The target is NrdH-redoxin from Sporosarcina, a small redox protein with a thioredoxin-like fold.

Target sequence: MHVMFYTKPGCLLCEETELMMQLLQEDYSLTWTNVNIEEDDTIHEKFMFNIPVIEKDGEVLLSGNFSVDDLVSVLKSNV

The site spans an acidic helix carrying Asp41, His44 and Glu45, a loop from Met48 to Ile51, and a strand from Glu59 to Ser63. The binder is an antibody Fv.

Starting design: VH: EVQLVQSGPEVKKPGASIKVSCRASGYTFTDYYITWVRQAPGQGLEWMGWIRPKSGSSNSAQKFQGRVTMTTDTSTSTAYMEVRSLRSDDTAVYYCARLTDSYYYYDPRDYWGQGTLVTVSS VL: DIVMTQSPLSLPVTLGQPASISCRSSRGSWAIVGNLNVNWFQQRPGQSPRRLIHNVSNRDSGVPDRFSGSGSRTDFTLKISRVEAEDVGVYYCMQMDELPLTFGQGTKVEIK

Backbone model:
């Protein structure tokens, strides 16, 4: 399962989320593309108040403050 | 200390333009959007738009598109909002604000300008 | 556009008593899991607005702990545990999930 992971430097929730993803990586065959929202004005405007954002195939699965259980729930539903 | 200082009150006739300035200090101007909000007398808050000073990219509510221009001058840390073709229902206090989310920034507080009263009357 | 609807629009309160303001959105977050990004602002008479709560429940720096936010999906609440005289003013919810950013109509809090 591959997702887009929207973040920016200095985002504490984004760092916590990346750690969750790393822990779940092998169990769910999870891969991701890191996207720094500061590098594109359209992406920045869309997500800057809601990062971290996890998106698959154009659909936002998770945004903002969520638990590891929320992340697992989404990964199970989209394997 | 973070401050947003706006230009003074103005009286305009219908059909005129107004350009409100918002001078920022106490932080890195290019790191934060400047948001523009207005409030008609005795009414609620209405989002007009925002601008990213780093690039000059802006967006405004559809009702203002075509009449509103938002710009910045990063050399003076100043944001500008111009409303053209003024109508009497544009009479309002116009605010600039720096809004943040605590997830991304060392200083998570919002800061607002003092407001600029624009009166549009014949 | 996401419509934010506040209730009540006028809230007379007794000093030292709790107060509660409701805000309902016309839709939830774009995310399959998550809440709409709702903020709460206070505007005292003759002053600029000030944010109290960001992202549903996070109290801004310098905001007294008698203010709290909660909610889920489309239903959000601002609570004042014990109203003080300085709490008089108009309170607004706002969503920051999609453009245009939209405010509720405001709730005027006054001491009776």
């Amino acid at each position: 399962m591959h997702v887009m992971f929207y973040t920016k430097p200095g985002c504490l929730l984004c760092e916590e989320t990346e750690l969750m993803m790393q822990l779940l990586q092998e169990d769910y065959s999870l891969t991701w593309t890191n996207v720094n929202i500061e590098e594109d004005d359209t992406i920045h405007e869309k997500f800057m108040f809601n990062i971290p954002v996890i998106e698959k195939d154009g659909e936002v699965l998770l945004s903002g403050n969520f638990s590891v259980d929320d992340l697992v729930s989404v990964l199970k539903s989209n394997v | 200390e973070v401050q947003l200082v706006q230009s003074g009150p103005e009286v305009k006739k219908p059909g005129a333009s107004i350009k409100v300035s918002c001078r920022a200090s106490g932080y890195t101007f290019t790191d934060y959007y400047i948001t523009w909000v207005r409030q008609a007398p005795g009414q609620g808050l209405e989002w007009m738009g925002w601008i990213r000073p780093k690039s000059g990219s802006s967006n405004s509510a559809q009702k203002f598109q075509g009449r509103v221009t938002m710009t910045t001058d990063t050399s003076t840390s100043t944001a500008y909002m111009e409303v053209r073709s003024l109508r009497s229902d544009d009479t309002a206090v116009y605010y600039c604000a720096r809004l943040t989310d605590s997830y991304y920034y060392y200083d998570p507080r919002d800061y607002w300008g003092q407001g600029t009263l624009v009166t549009v009357s014949s | 556009d996401i419509v934010m609807t506040q209730s009540p629009l006028s809230l007379p309160v007794t000093l030292g008593q709790p107060a509660s303001i409701s805000c309902r959105s016309s839709r939830g977050s774009w995310a399959i899991v998550g809440n709409l990004n709702v903020n709460w602002f206070q505007q005292r008479p003759g002053q600029s607005p000030r944010r109290l709560i960001h992202n549903v429940s996070n109290r801004d720096s310098g905001v007294p702990d008698r203010f709290s936010g909660s909610g889920s999906r489309t239903d959000f609440t601002l609570k004042i545990s014990r109203v003080e005289a300085e709490d008089v003013g108009v309170y607004y919810c706002m969503q920051m999930d999609e453009l245009p950013l939209t405010f509720g109509q405001g709730t005027k809090v006054e001491i009776k």

Binder residues carry H: or L: for the heavy or light chain, and target residues have no prefix. Numbering is sequential along each chain. Initially, CDR-H1 and CDR-H2 face the helix, CDR-H3 reaches the loops around Cys11 and Ile51, and CDR-L1 lies along the strand.

All structures and binding changes here are computational predictions, not laboratory measurements. Each step is compared with the reference, the best design so far.

Step 1 changes H:serine 57 to tyrosine in CDR-H2, where the serine rests against Asp41. The predicted effect is positive, and this becomes the reference. Tyrosine still meets Asp41 but also reaches Glu45 and hydrogen-bonds to it, which probably outweighs the lost salt bridge between H:Lys54 and Glu38.

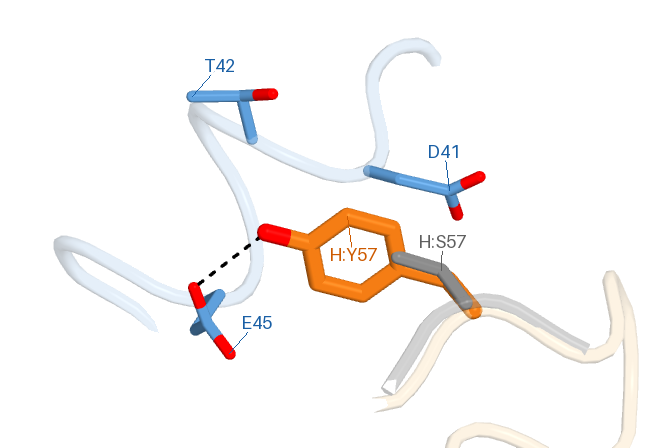
H:serine 57 (gray) to tyrosine (orange), with the target's Asp41, Thr42 and Glu45 in blue. The close-ups each come from a single predicted structure, whose polar contacts are dashed; the text goes by what most predictions agree on, which may be fewer bonds.

Step 2 combines H:arginine 52 to lysine with L:asparagine 37 to phenylalanine. The arginine pairs with Asp41, touches His44 and hydrogen-bonds to the Glu38 backbone; the asparagine bonds to the Phe49 backbone. The pair is predicted to weaken binding. Lysine keeps the salt bridge and phenylalanine lies against Phe49 and Asn50, but both backbone bonds disappear. Added packing apparently fails to compensate.

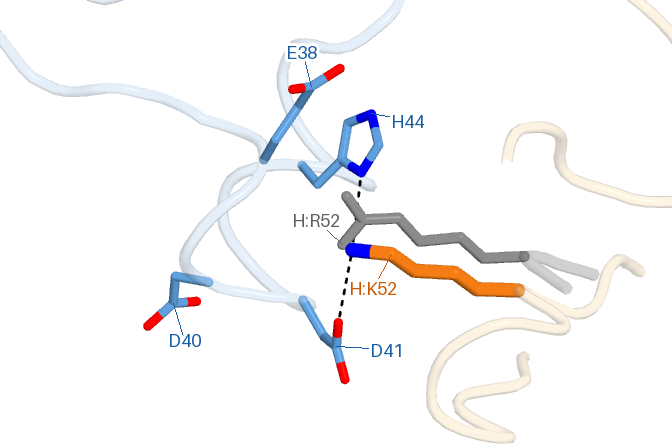
H:arginine 52 to lysine, with Glu38, Asp41 and His44.

Step 3 changes L:aspartate 97 to serine and L:leucine 99 to proline in CDR-L3. The aspartate grazes Asn50, and the leucine contacts Glu45. The result is a predicted gain, and both replacements are kept. Serine hydrogen-bonds to Asn50 through backbone and side chain, while proline retains the Glu45 contact. These bonds, and less negative charge facing an acidic target, may help, though neither replacement is tested alone.

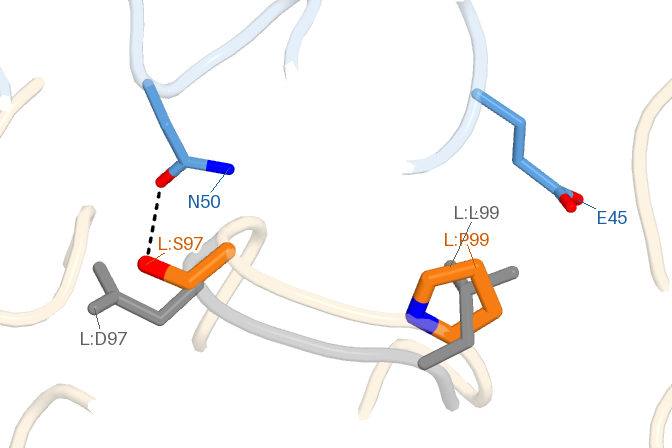
L:aspartate 97 to serine and L:leucine 99 to proline, with Glu45 and Asn50.

Step 4 takes L:isoleucine 32 to asparagine. This CDR-L1 residue lies against Glu59 and Leu61 and makes backbone hydrogen bonds with Val60 and Leu61. The replacement is predicted to diminish binding. Asparagine bonds to Glu59 but loses the backbone link to Leu61, suggesting that a nonpolar side chain seats the loop better.

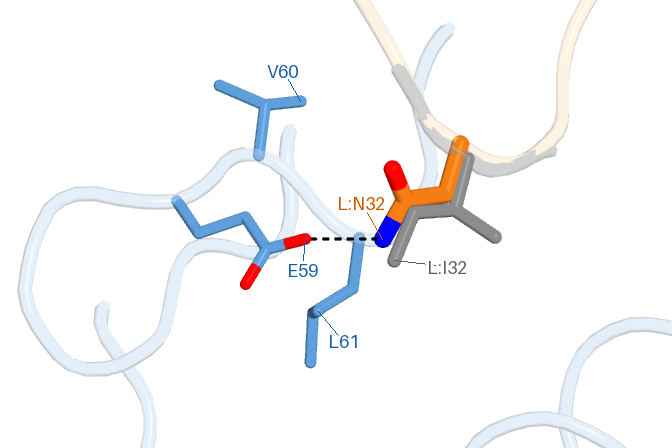
L:isoleucine 32 to asparagine, with Glu59, Val60 and Leu61.

Step 5 changes the neighboring L:valine 33 to threonine. Valine touches Leu62 and Asp70, and its backbone pairs with Leu61 and Ser63. The predicted effect is negative. Threonine has a similar shape and keeps the packing, yet the Ser63 bond goes. Its hydroxyl may be costly to bury beside Leu62.

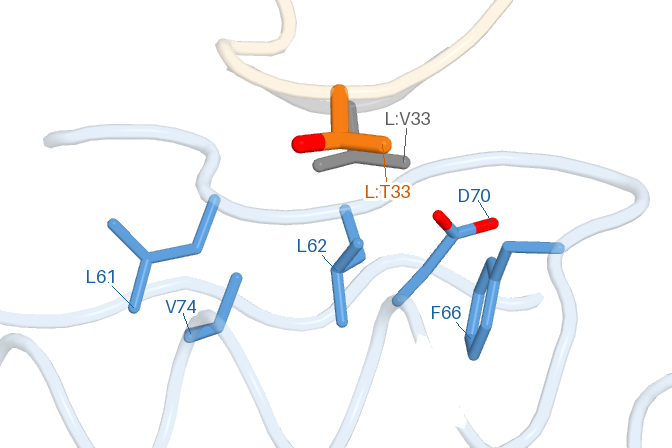
L:valine 33 to threonine, with Leu61, Leu62 and Asp70.

Step 6 turns H:tyrosine 33 to tryptophan in CDR-H1. Tyrosine hydrogen-bonds to His44 and leans on it and Met48. Predicted binding is about the same, so the reference stands. Tryptophan adds contact with Glu45, but seems mainly to fill the same role: an aromatic ring with a hydrogen-bond donor.

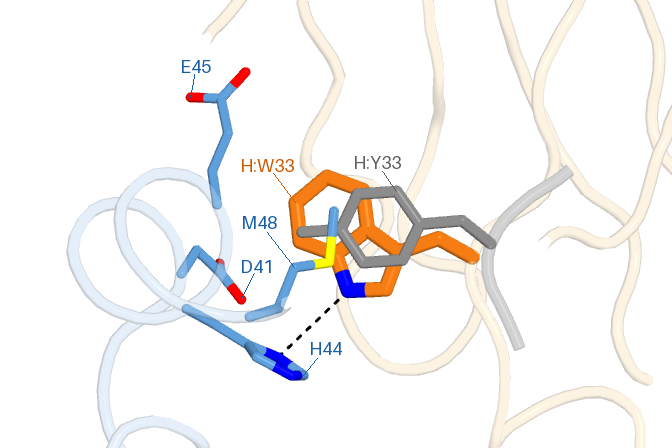
H:tyrosine 33 to tryptophan, with His44, Glu45 and Met48.

Step 7 changes H:tyrosine 104 to serine and returns L:proline 99 to leucine. The CDR-H3 tyrosine covers Phe49, Asn50 and Ile51, its backbone bonding to Lys8; the proline touches Glu45. The predicted effect is neutral, and neither is kept. The Lys8 bond and Glu45 contact survive, so the large ring may be dispensable.

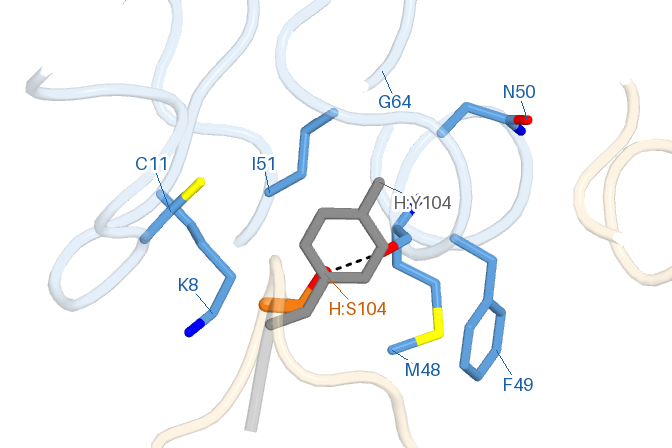
H:tyrosine 104 to serine, with Lys8, Phe49, Asn50 and Ile51.

Step 8 combines H:arginine 52 to lysine, L:serine 29 to threonine, L:alanine 31 to leucine and L:isoleucine 32 to asparagine. Arginine holds the helix, serine grazes Ser63, and alanine and isoleucine cover Glu59 through Leu62. A predicted loss follows. Lysine keeps its links to Glu38 and Asp41, but L:Asn32 has no lasting contact. A loosened hold on the strand would fit step 4, although other replacements may contribute.

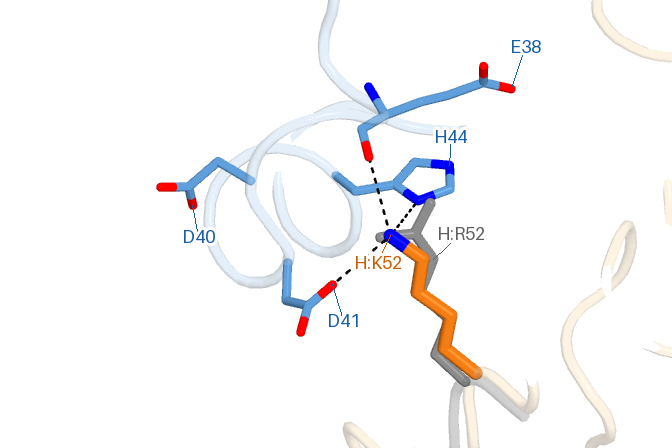
H:arginine 52 to lysine, beside Glu38, Asp40, Asp41 and His44.

Step 9 changes H:serine 55 to isoleucine and H:tyrosine 57 to threonine. Serine hydrogen-bonds to Asp41, while tyrosine spans Asp41, Thr42 and Glu45. The predicted loss is large. Isoleucine touches Asp41 without bonding, threonine hardly reaches Glu45, and H:Trp50 loses Glu45 too. The likely cost is leaving both carboxylates short of hydrogen-bond donors.

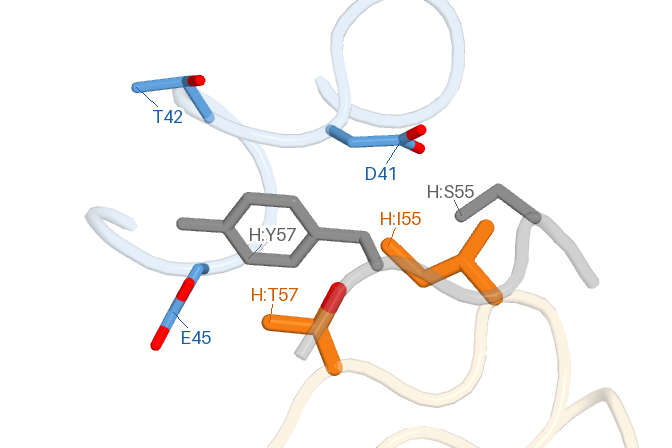
H:tyrosine 57 to threonine and H:serine 55 to isoleucine, with Asp41, Thr42 and Glu45.

Step 10 brings H:tryptophan 50 to asparagine, L:isoleucine 32 to tyrosine, L:valine 33 to tryptophan and L:asparagine 37 to isoleucine. H:Trp50 bonds to Glu45 and touches Phe49; the light-chain residues hold the strand and the Phe49 backbone. This set is predicted to weaken binding greatly. The complex cannot be modelled reliably, so contacts offer no explanation, though crowding along the strand is plausible.

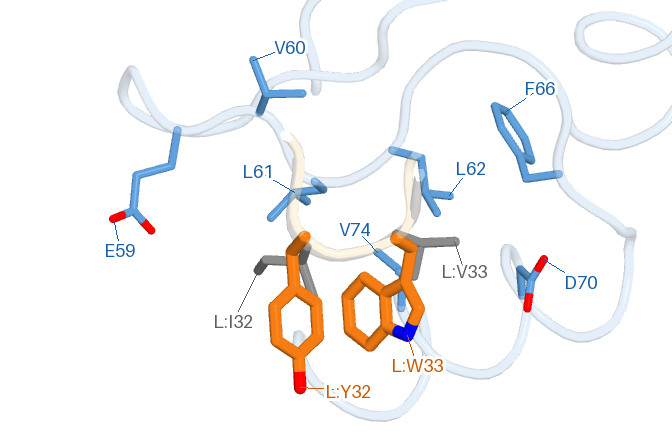
L:valine 33 to tryptophan and L:isoleucine 32 to tyrosine, with Glu59, Leu61, Leu62 and Asp70.

Step 11 pairs H:arginine 52 to histidine with L:serine 97 to arginine. H:Arg52 engages Glu38, Asp41 and His44, and the serine bonds to Asn50. Here the predicted effect is negative. Histidine, shorter and mostly uncharged, forms no salt bridge, and L:Arg97 bonds to Asn50 only through its backbone. Either loss could be responsible.

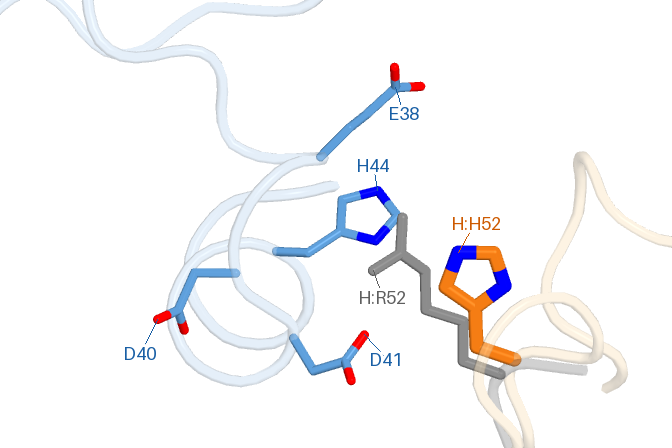
H:arginine 52 to histidine, with Glu38, Asp41 and His44.

Step 12 combines H:tyrosine 33 to tryptophan, H:serine 58 to threonine, H:tyrosine 104 to serine and L:tryptophan 30 to phenylalanine. H:Tyr33 meets His44 and Met48, H:Ser58 has no regular partner, H:Tyr104 covers Phe49 through Ile51, and L:Trp30 touches Phe47. The combination is predicted to boost binding and becomes the reference.

H:Trp33 adds Glu45, H:Ser104 bonds to the Met48 backbone, and L:Phe30 reaches Asn50 and Val60 as well as Phe47. H:Thr58 stays out of contact. Since the tyrosine replacements appear earlier in neutral steps, a better fit of the smaller ring at L:30 is a reasonable guess, but the replacements may act together.

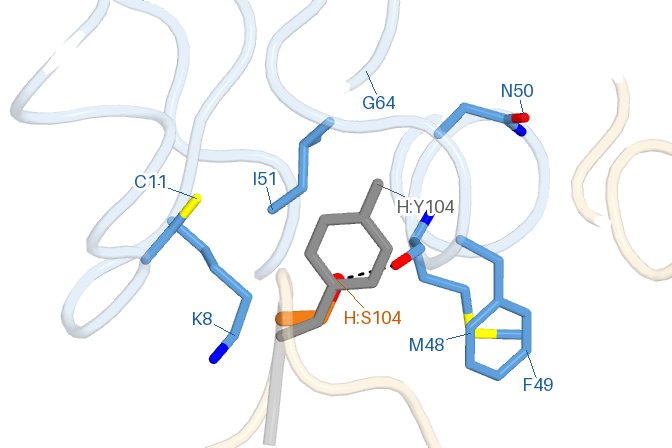
H:tyrosine 104 to serine, with Lys8, Met48 and Ile51.

Step 13 changes H:serine 55 to aspartate, H:asparagine 59 to tyrosine, H:aspartate 101 to glutamate and H:serine 104 to proline. In order, the old residues bond to Asp41, bond to Glu45, graze Phe49, and bond to Lys8 and Met48. The predicted effect is strongly negative. H:Asp55 puts a negative charge beside Asp41, H:Tyr59 makes no bond to Glu45, and proline, lacking a hydroxyl and a backbone NH, loses the serine's contacts. Repulsion and missing bonds probably add up.

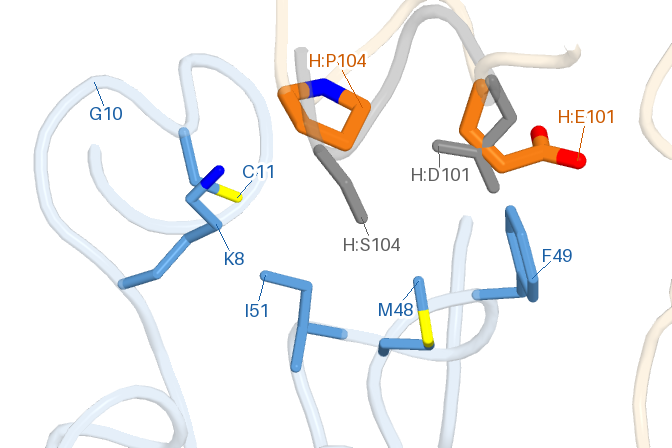
H:serine 104 to proline and H:aspartate 101 to glutamate, with Lys8, Met48 and Phe49.

Step 14 takes H:tyrosine 106 to aspartate, at a CDR-H3 position with no persistent target contact. Predicted binding holds level, and the reference is retained. Aspartate finds no partner either, which probably explains the tolerance.

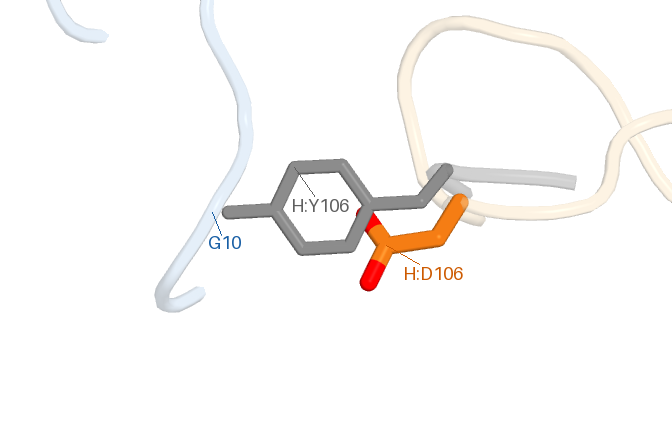
H:tyrosine 106 to aspartate, with Gly10.

Step 15 combines H:aspartate 101 to asparagine, H:tyrosine 103 to valine, L:phenylalanine 30 to tyrosine and L:glycine 34 to serine. Aspartate and glycine skim Phe49 and Ser63 respectively, H:Tyr103 rests on Leu13, and phenylalanine meets Phe47, Asn50 and Val60. The outcome is a predicted loss. New bonds form to the Phe49 and Ser63 backbones, but the Leu13 contact goes, as do the bonds from L:Val33 to Ser63 and from the L:Ser97 side chain to Asn50. The new interactions seem to cost more useful ones.

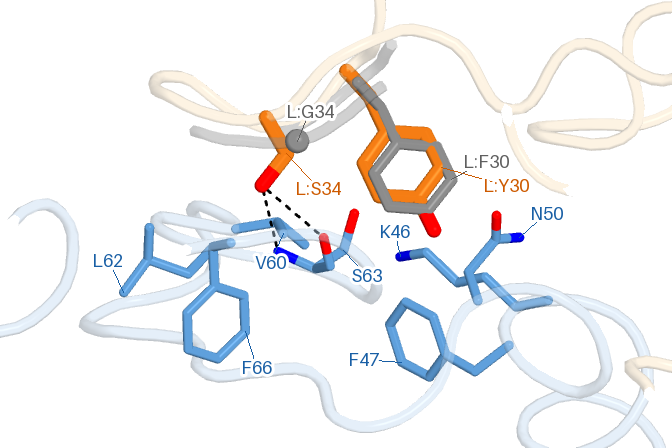
L:phenylalanine 30 to tyrosine and L:glycine 34 to serine, with Phe47, Asn50, Val60 and Ser63.

Step 16 changes H:tryptophan 33 to valine, H:tyrosine 103 to asparagine, L:phenylalanine 30 to proline and L:isoleucine 32 to glutamate. Their partners include His44, Leu13, Phe47 and Glu59, respectively. Together these are predicted to diminish binding. Glutamate bonds to Ser77 and Asn78, but valine retains only Met48 and proline merely brushes Val60. Lost aromatic packing is a likely cause.

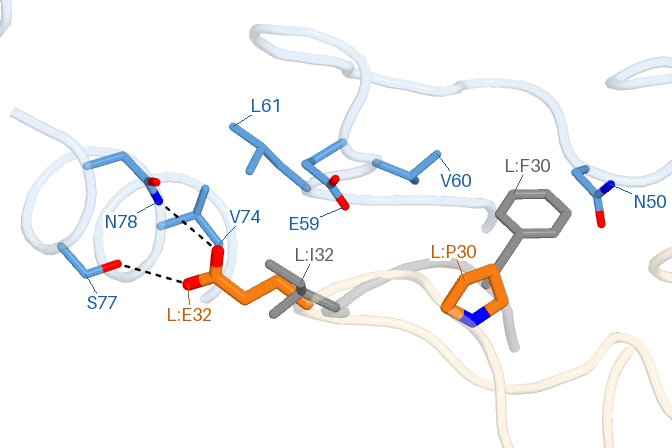
L:isoleucine 32 to glutamate and L:phenylalanine 30 to proline, with Val60, Leu61, Ser77 and Asn78.

Step 17 turns H:asparagine 59 to serine, where asparagine both touches and hydrogen-bonds to Glu45. No clear change in binding is predicted, and asparagine stays. Serine keeps the bond without the packing, suggesting that the packing matters little.

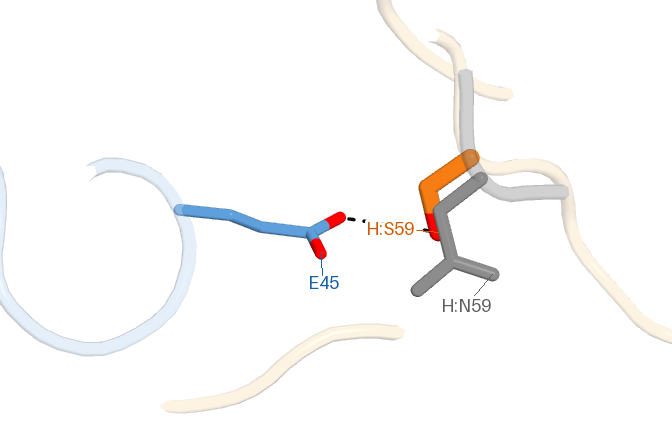
H:asparagine 59 to serine, with Glu45.

Step 18 pairs H:tyrosine 106 to serine with L:proline 99 to lysine. Only the proline consistently touches the target, at Glu45. The predicted effect is neutral, leaving the reference in place. Lysine forms a salt bridge with Glu45, perhaps offset by the cost of desolvating and ordering a long charged side chain.

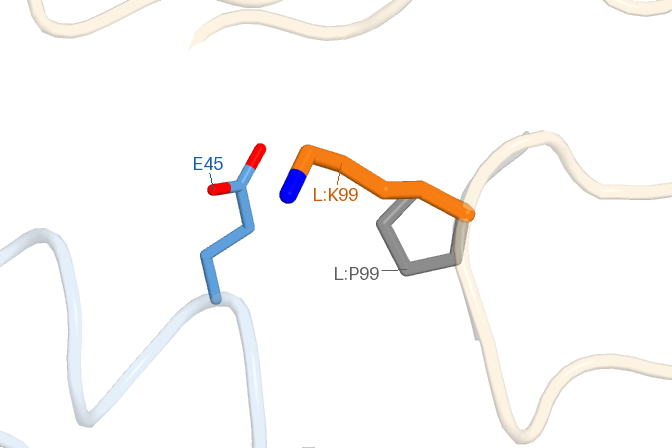
L:proline 99 to lysine, with Glu45.

The best design is the one from step 12, with a large predicted gain over the start. It carries H:Trp33, H:Tyr57, H:Thr58, H:Ser104, L:Phe30, L:Ser97 and L:Pro99.

Final design: VH: EVQLVQSGPEVKKPGASIKVSCRASGYTFTDYWITWVRQAPGQGLEWMGWIRPKSGYTNSAQKFQGRVTMTTDTSTSTAYMEVRSLRSDDTAVYYCARLTDSYSYYDPRDYWGQGTLVTVSS VL: DIVMTQSPLSLPVTLGQPASISCRSSRGSFAIVGNLNVNWFQQRPGQSPRRLIHNVSNRDSGVPDRFSGSGSRTDFTLKISRVEAEDVGVYYCMQMSEPPLTFGQGTKVEIK

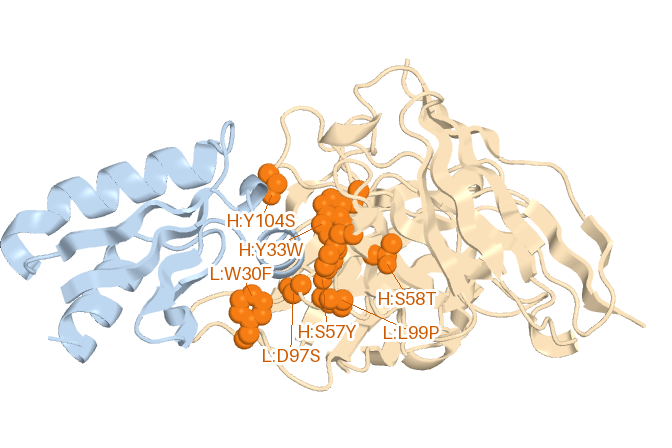
The final complex, with the target pale blue, the binder pale orange and side chains that differ from the start as orange spheres.

At the acidic helix, the predictions favor aromatic rings that also donate hydrogen bonds: tyrosine or tryptophan at H:33 for His44, and H:Trp50 and H:Tyr57 for Glu45. They favor arginine at H:52 and serine at H:55 for Asp41, with asparagine or serine at H:59. At the Met48 to Ile51 loop, compact polar side chains at L:37, L:97 and H:104 supply hydrogen bonds. Along the strand, the preference is nonpolar, with phenylalanine at L:30 and with isoleucine at L:32 and valine at L:33 supporting backbone pairing.

The predictions argue against polar replacements at L:32 and L:33. Less directly, because the evidence comes from combined replacements, they discourage bulky rings at those two positions, shorter side chains at H:52 or H:57, an acidic or nonpolar residue at H:55, and proline at H:104. H:106 and L:99 appear tolerant. Overall, they favor a binder that offers hydrogen-bond donors to the helix while keeping a close nonpolar fit along the strand.